Student: Which surface of the target does this nanobody cover? The target is an ArsR family transcriptional regulator from Gammaproteobacteria.

Target sequence: MFALKGVLRADTQEKILIYLLTRESGYGSEIAAFYSVAVNPVQKQLARLESDGVVVSHLVGKVRVFQLNPRYPFLEPLKLLLKAALNAYPPALSQALLIKRTRPRQAGKPLVAARTTEE

Starting nanobody: QVQLVETGGGLVQPGGSLRLSCTASGFTLNESAMYWVRQAPGKGLEWLSGINLSIDFTSYARSVKGRFTISRDNAKNTLYLQMNSLQPDDTAVYFCVKLEFSGGPGYDIEYWGQGTQVTVSS

Co-folded model of the target and the binder:
Amino acid sequence: MFALKGVLRADTQEKILIYLLTRESGYGSEIAAFYSVAVNPVQKQLARLESDGVVVSHLVGKVRVFQLNPRYPFLEPLKLLLKAALNAYPPALSQALLIKRTRPRQAGKPLVAARTTEE
Amino acid sequence: QVQLVETGGGLVQPGGSLRLSCTASGFTLNESAMYWVRQAPGKGLEWLSGINLSIDFTSYARSVKGRFTISRDNAKNTLYLQMNSLQPDDTAVYFCVKLEFSGGPGYDIEYWGQGTQVTVSS
Repeated sequence: MFALKGVLRADTQEKILIYLLTRESGYGSEIAAFYSVAVNPVQKQLARLESDGVVVSHLVGKVRVFQLNPRYPFLEPLKLLLKAALNAYPPALSQALLIKRTRPRQAGKPLVAARTTEE
Repeated sequence: QVQLVETGGGLVQPGGSLRLSCTASGFTLNESAMYWVRQAPGKGLEWLSGINLSIDFTSYARSVKGRFTISRDNAKNTLYLQMNSLQPDDTAVYFCVKLEFSGGPGYDIEYWGQGTQVTVSS
């Protein structure tokens, strides 16, 4: 989905910004895997966004984790624009952004029964 | 520490309405991502609706959009699911879930309530 075409240069920028808005933080390969896209364009856009002060990063172990820059002067207007774009997304994509990345739990098994058995 | 308690389930006739409540403790709602799921007898888990409370963004599964509404009361630290136009295939155990996003490599953490039974039958 590229709802901000005409404002942003690339859909990869929108993908990154939407991911960081909704999931708080992320790193290049994680974001690429979420959208099923190549890692190199994502890394390139993350570097550009950081150079321009839109995102910031820090190391967690050996992985560089990015987030929206809380000191970016236009952060609040940017969030409003991104939220408007997010509201235009297909439900499947917006749902995926609100669900955890991975869960080992199998379909059909009640969570309550697992808790009672182990307790 | 984190606890979620669902209430408000019960028996309702087709076409009826129920409001489920999910009372949270150990965290404040307004900084959370949360969602409702259900499990019908002999079926898998079905995601229904979610909210990212920090950006006030909601999403609904196609099967419930227009009938169900997710909302919150921050003063009561409670998440709600208003369910209208209920049909027999809405019969399930309903759970609320808190999603805690990872701050780095790894996977997100889910905290689950014990569930509340909703039965739609004449």

Tutor: It covers several helical segments, neighboring loops and part of a sheet. Numbering runs sequentially along each chain, without an antibody scheme. The structures and the binding changes are all computed predictions, not measurements. Each mutant is compared with the parent sequence, meaning the best design so far.

Student: What does S59Y do?

Tutor: Ser59, in CDR2, packs against target Ser94 and hydrogen-bonds to it. Predicted affinity falls sharply. The mutant has no reliable pose; perhaps tyrosine is too bulky beside this helix.

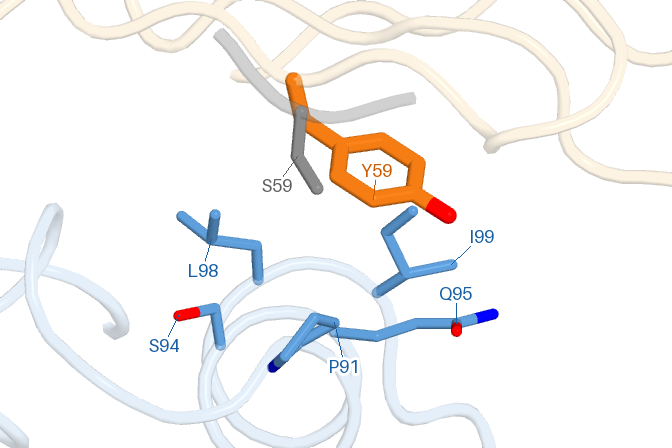
S59Y near target Ser94, Gln95 and Leu98, with the old side chain gray, the new one orange and target residues blue. In every panel, a dashed line is a polar contact in that particular model; only those that persist from model to model count as bonds in the text.

Student: And F101K?

Tutor: Phe101, in CDR3, rests on target Arg23 and Glu24. Lysine is disfavored by the calculation. Its placement is uncertain, but it may sacrifice ring packing while bringing positive charge near that arginine.

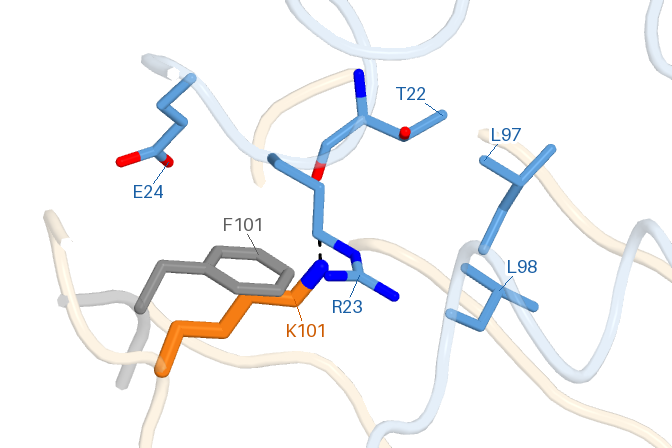
F101K beside target Thr22, Arg23 and Glu24.

Student: What about P105L+D108E?

Tutor: Binder Pro105 packs against target Val60 and Val63. Binder Asp108 forms a salt bridge with target Arg23, contacts Lys100 and hydrogen-bonds to the Arg101 backbone. Predicted binding is greatly reduced. No dependable pose emerges, and neither replacement can be blamed individually.

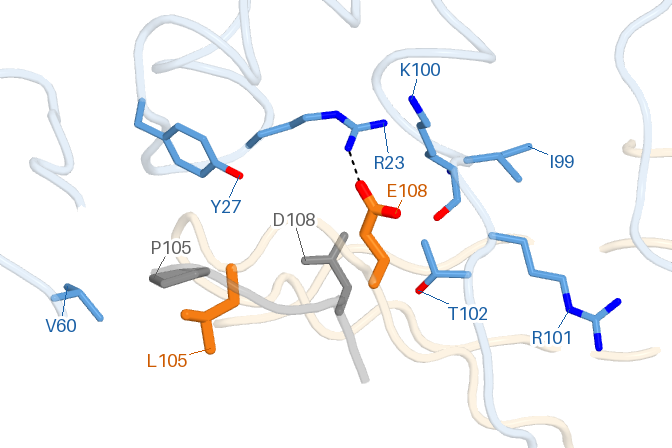
P105L+D108E with target Arg23, Val60, Lys100 and Arg101.

Student: How does S102G+Y107P fare?

Tutor: In CDR3, Ser102 grazes target Ser25 and Arg101, while Tyr107 lies against target Thr102. Predicted affinity rises, making this the parent sequence. The pose shifts, with the glycine just brushing target Ser25 and the proline target Arg101. Such sparse contacts don't explain the gain; the pair may favor a better loop shape.

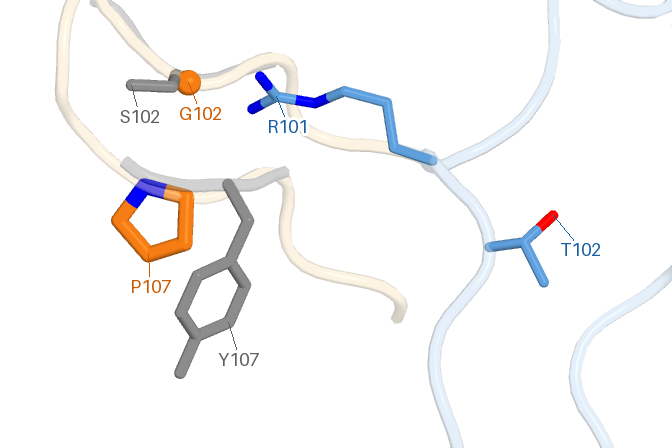
S102G+Y107P near target Arg101 and Thr102.

Student: What happens with F101E+E110K?

Tutor: Binder Phe101 now contacts target Thr22, Arg23 and Glu24, and binder Glu110 leans on target Lys100. The predicted effect is strongly negative. The arrangement is unresolved, though each replacement could put like charges together.

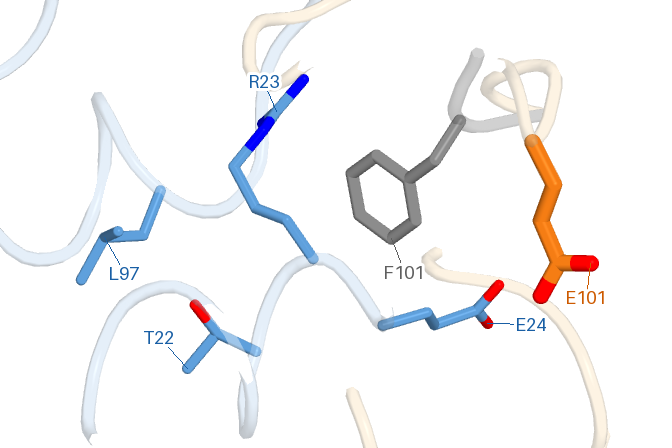
F101E laid onto the earlier design's pose, beside target Thr22, Arg23 and Glu24.

Student: And E110Y?

Tutor: This replaces the same CDR3 glutamate against target Lys100. It is predicted to weaken binding greatly. There is no trustworthy pose, but an acid plausibly suits this basic stretch better than a neutral ring.

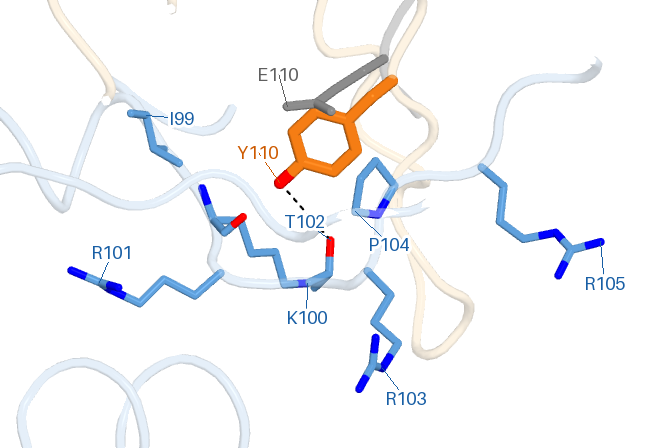
E110Y with target Lys100, Arg101, Arg103 and Arg105.

Student: What does Y35T change?

Tutor: Tyr35, in CDR1, only skims target Leu98 and Ile99. Predicted affinity falls steeply. Threonine makes no steady contact, and the nanobody shifts, losing packing by its Ser59, Leu99 and Pro105 on target Ser94, Lys100 and Val60, respectively. The ring may brace the surrounding binding surface.

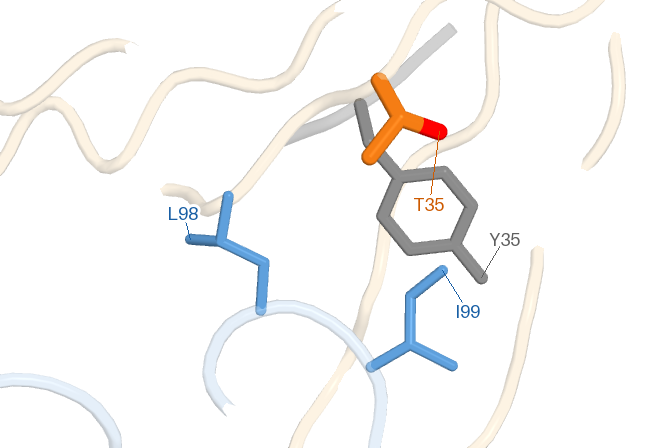
Y35T beside target Leu98 and Ile99.

Student: How about G50M+I51F?

Tutor: Both CDR2 residues lightly touch target Leu98. The pair is heavily disfavored by the calculation. The complex cannot be placed with confidence; added bulk at either position might crowd the interface or disturb the nanobody's fold.

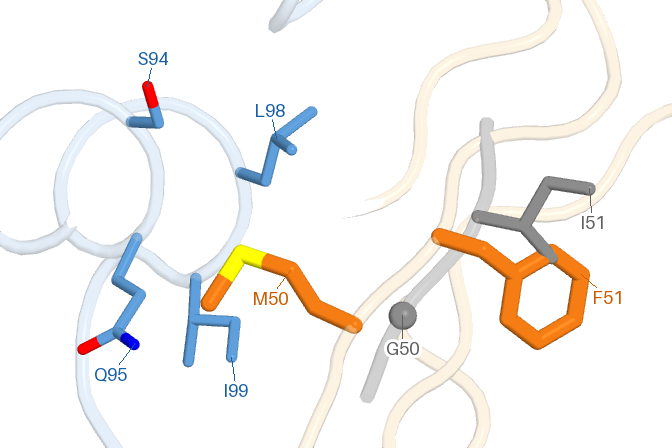
G50M+I51F near target Ser94, Gln95, Leu98 and Ile99.

Student: And L99G?

Tutor: The binder's Leu99, in CDR3, nestles against target Ile99 and Lys100. Predicted binding is much reduced. Glycine holds no steady contact and the pose moves. Binder Leu45 and Trp112 gain packing on target Pro104, but the losses include binder Asp108's salt bridge to target Arg23. Leucine probably serves as a hydrophobic anchor.

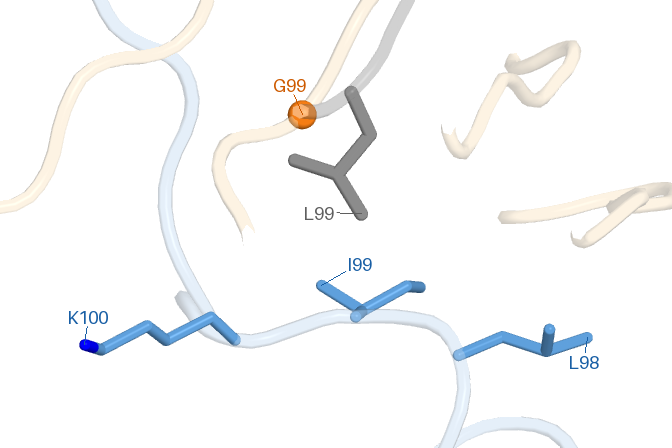
L99G with target Leu98, Ile99 and Lys100.

Student: What follows from G103R?

Tutor: Gly103, in CDR3, hardly reaches target Ser25 and Val60. The replacement is predicted to strengthen binding and joins the parent sequence. In a shifted pose, arginine packs against target Val65 and hydrogen-bonds to Gln67. Target Glu24 gains a hydrogen bond with binder Ser32, though the like-charged binder Glu31 also draws near. Reaching the target's strands likely supplies the benefit.

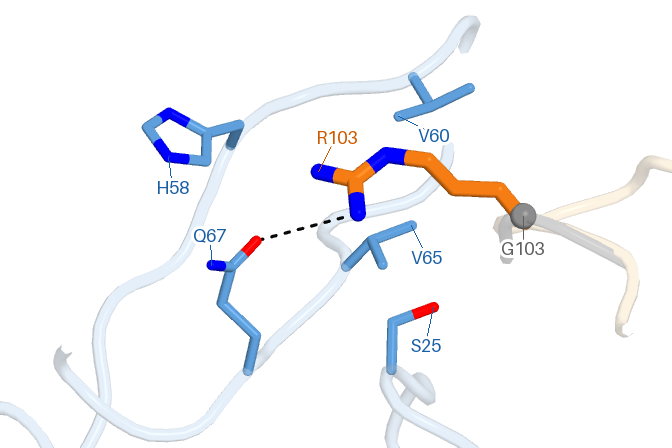
G103R near target Ser25, Val60, Val65 and Gln67.

Student: What about S32G?

Tutor: Ser32, in CDR1, makes that bond to target Glu24 through its backbone. The predicted effect is positive, so this mutant becomes the parent sequence. Glycine keeps the same bond, leaving the gain unexplained by contacts. It may adopt the required backbone shape more easily.

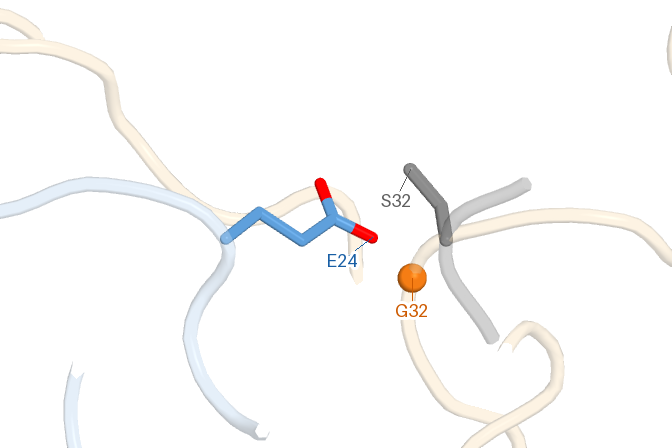
S32G beside target Glu24.

Student: How does G104D compare?

Tutor: Gly104, in CDR3, sits loosely among target Tyr27, Glu30, Val63, Val65 and Arg101. Aspartate is strongly disfavored by the calculation. It contacts target Val60, and binder Arg103 gains a salt bridge to target Glu24, but stripping water from a carboxylate beside valines may cost more than those contacts return.

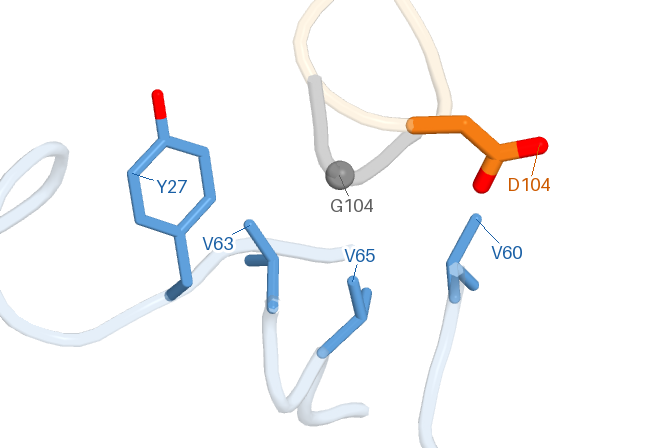
G104D among target Tyr27, Val60, Val63 and Val65.

Student: And S59N+P105L?

Tutor: In this parent sequence, binder Ser59 only brushes target Pro91, Ser94, Gln95 and Leu98, while binder Pro105 rests on target Val60. Predicted binding is essentially unchanged, and neither replacement is kept. Asparagine hydrogen-bonds to target Ser94 and contacts Gln95; leucine meets target Tyr27 and Val63. Both may be tolerated, or their effects may cancel.

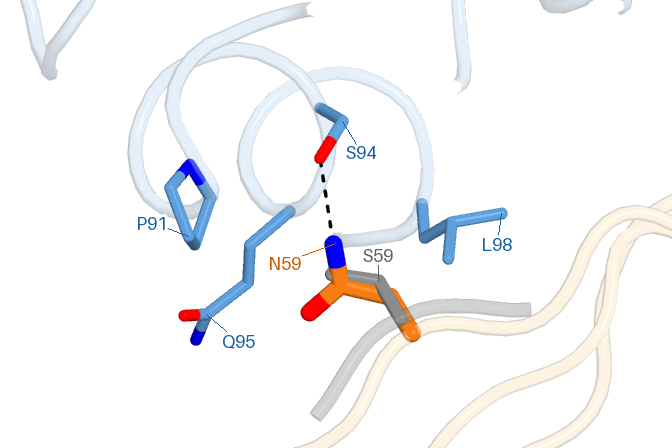
S59N near target Pro91, Ser94, Gln95 and Leu98.

Student: What does R103F do?

Tutor: Binder Arg103 hydrogen-bonds to target Gln67. Predicted affinity stays about level, so arginine remains. Phenylalanine spreads over target Ser25, Val60, Val65 and Gln67, suggesting that packing can substitute for the bond and that positive charge is dispensable.

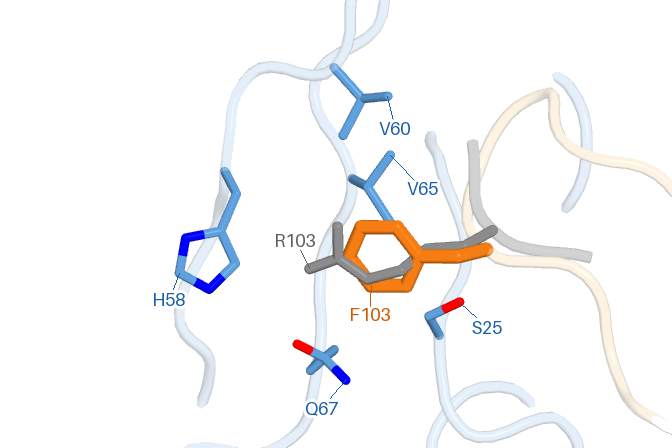
R103F with target Ser25, Val60, Val65 and Gln67.

Student: And D108E by itself?

Tutor: Binder Asp108 now forms salt bridges with target Arg23 and Arg101, packs against Lys100 and Arg101, and bonds to the latter's backbone. The predicted effect is roughly neutral, and aspartate stays. Glutamate preserves all those contacts, so charge seems to matter more than length. The earlier P105L+D108E result may reflect the combination or its different parent sequence.

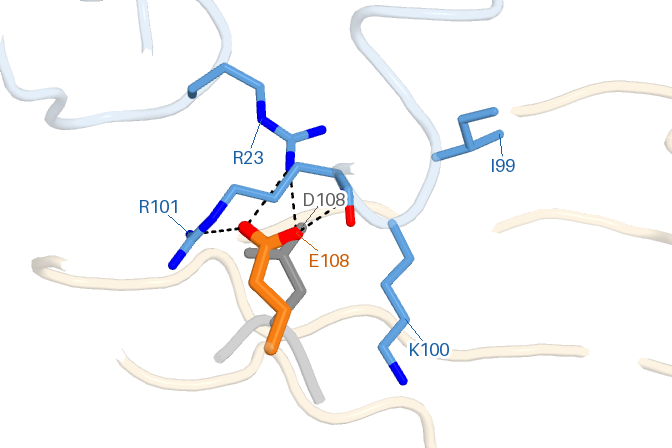
D108E beside target Arg23, Lys100 and Arg101.

Student: How about S54F?

Tutor: Ser54, in CDR2, makes glancing contact with target Leu21. Predicted binding is reduced. The ring merely grazes target Leu21, Glu24 and Lys79, while binder Phe101 loses its packing on target Thr22. The bulk apparently unsettles nearby contacts without finding a pocket.

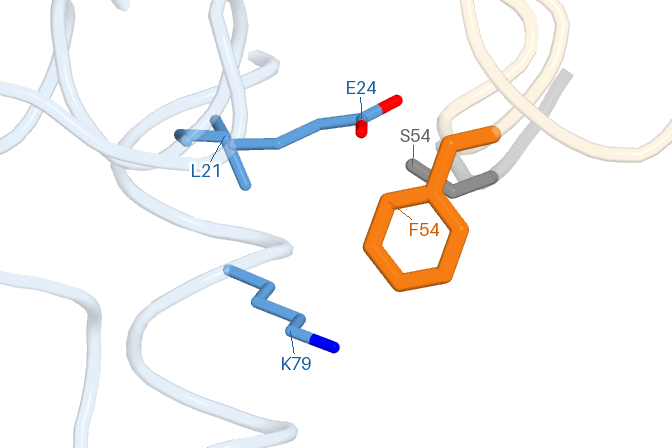
S54F near target Leu21, Glu24 and Lys79.

Student: What happens with F101H?

Tutor: Binder Phe101 lies across target Thr22, Arg23 and Glu24. The calculation has no clear preference, so phenylalanine is retained. Histidine packs against target Arg23 and Glu24, hydrogen-bonding to the former's backbone and to the latter. Given the lysine result, a flat ring may be what counts.

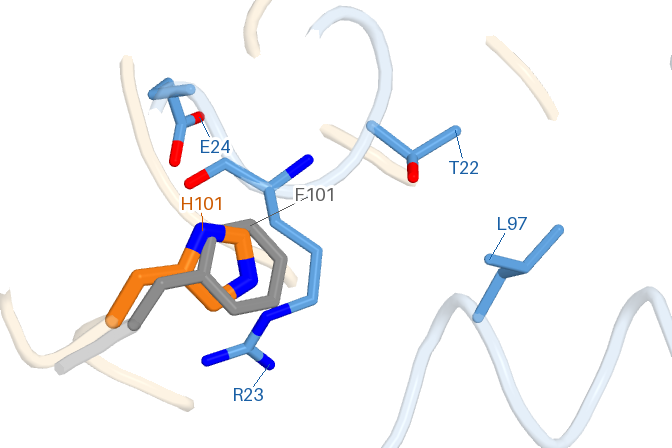
F101H with target Thr22, Arg23 and Glu24.

Student: And G104V?

Tutor: Binder Gly104 has only its light contacts, including target Tyr27 and Val65. Predicted affinity falls. Valine packs against both, but binder Tyr35 loses its packing on target Ile99, as does binder Pro105 on target Val60. Together with aspartate, this suggests that the loop needs glycine's small size or flexibility.

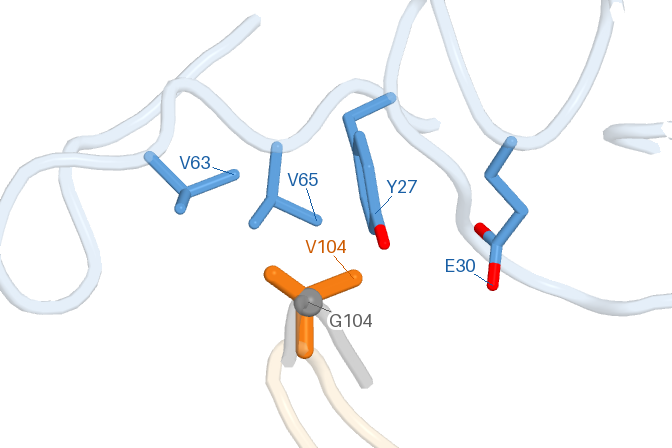
G104V among target Tyr27, Glu30, Val63 and Val65.

Student: Which design ranks highest overall?

Tutor: The one carrying S32G+S102G+G103R+Y107P. Its predicted binding is greatly improved over the start, and its interface is modelled with confidence.

Final sequence: QVQLVETGGGLVQPGGSLRLSCTASGFTLNEGAMYWVRQAPGKGLEWLSGINLSIDFTSYARSVKGRFTISRDNAKNTLYLQMNSLQPDDTAVYFCVKLEFGRGPGPDIEYWGQGTQVTVSS

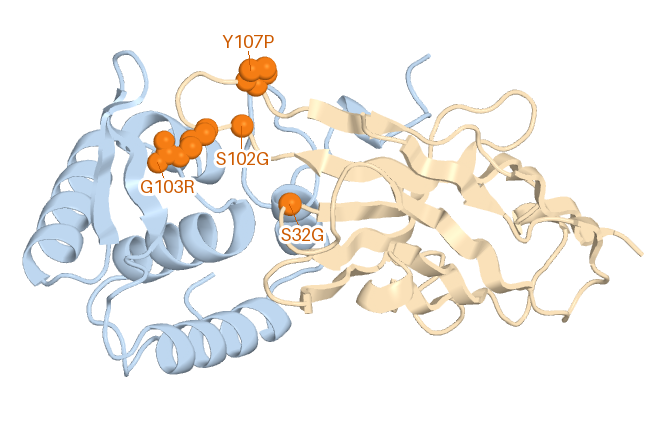
The whole final complex, with the target pale blue, the binder pale orange and side chains that differ from the start as orange spheres.

Student: So what does this target want from a binder?

Tutor: The predictions favor a hydrophobic center, with binder Tyr35 and Leu99 against target Ile99. Binder Trp47 and Phe57 cover target Leu98, while binder Asn52, Ile55 and Asp56 supply hydrogen bonds, though no mutant tests these positions. Facing the target's basic Arg23, Lys100 and Arg101, acids are preferred at binder positions 108 and 110.

Elsewhere on the binder, the predictions favor a ring at 101, a large side chain at 103 that reaches the strands, glycine at 32 and 104, and Gly102 paired with Pro107. They argue against bulky rings at 54 and 59, enlarging 50 and 51 together, lysine at 101, and shrinking 35 or 99.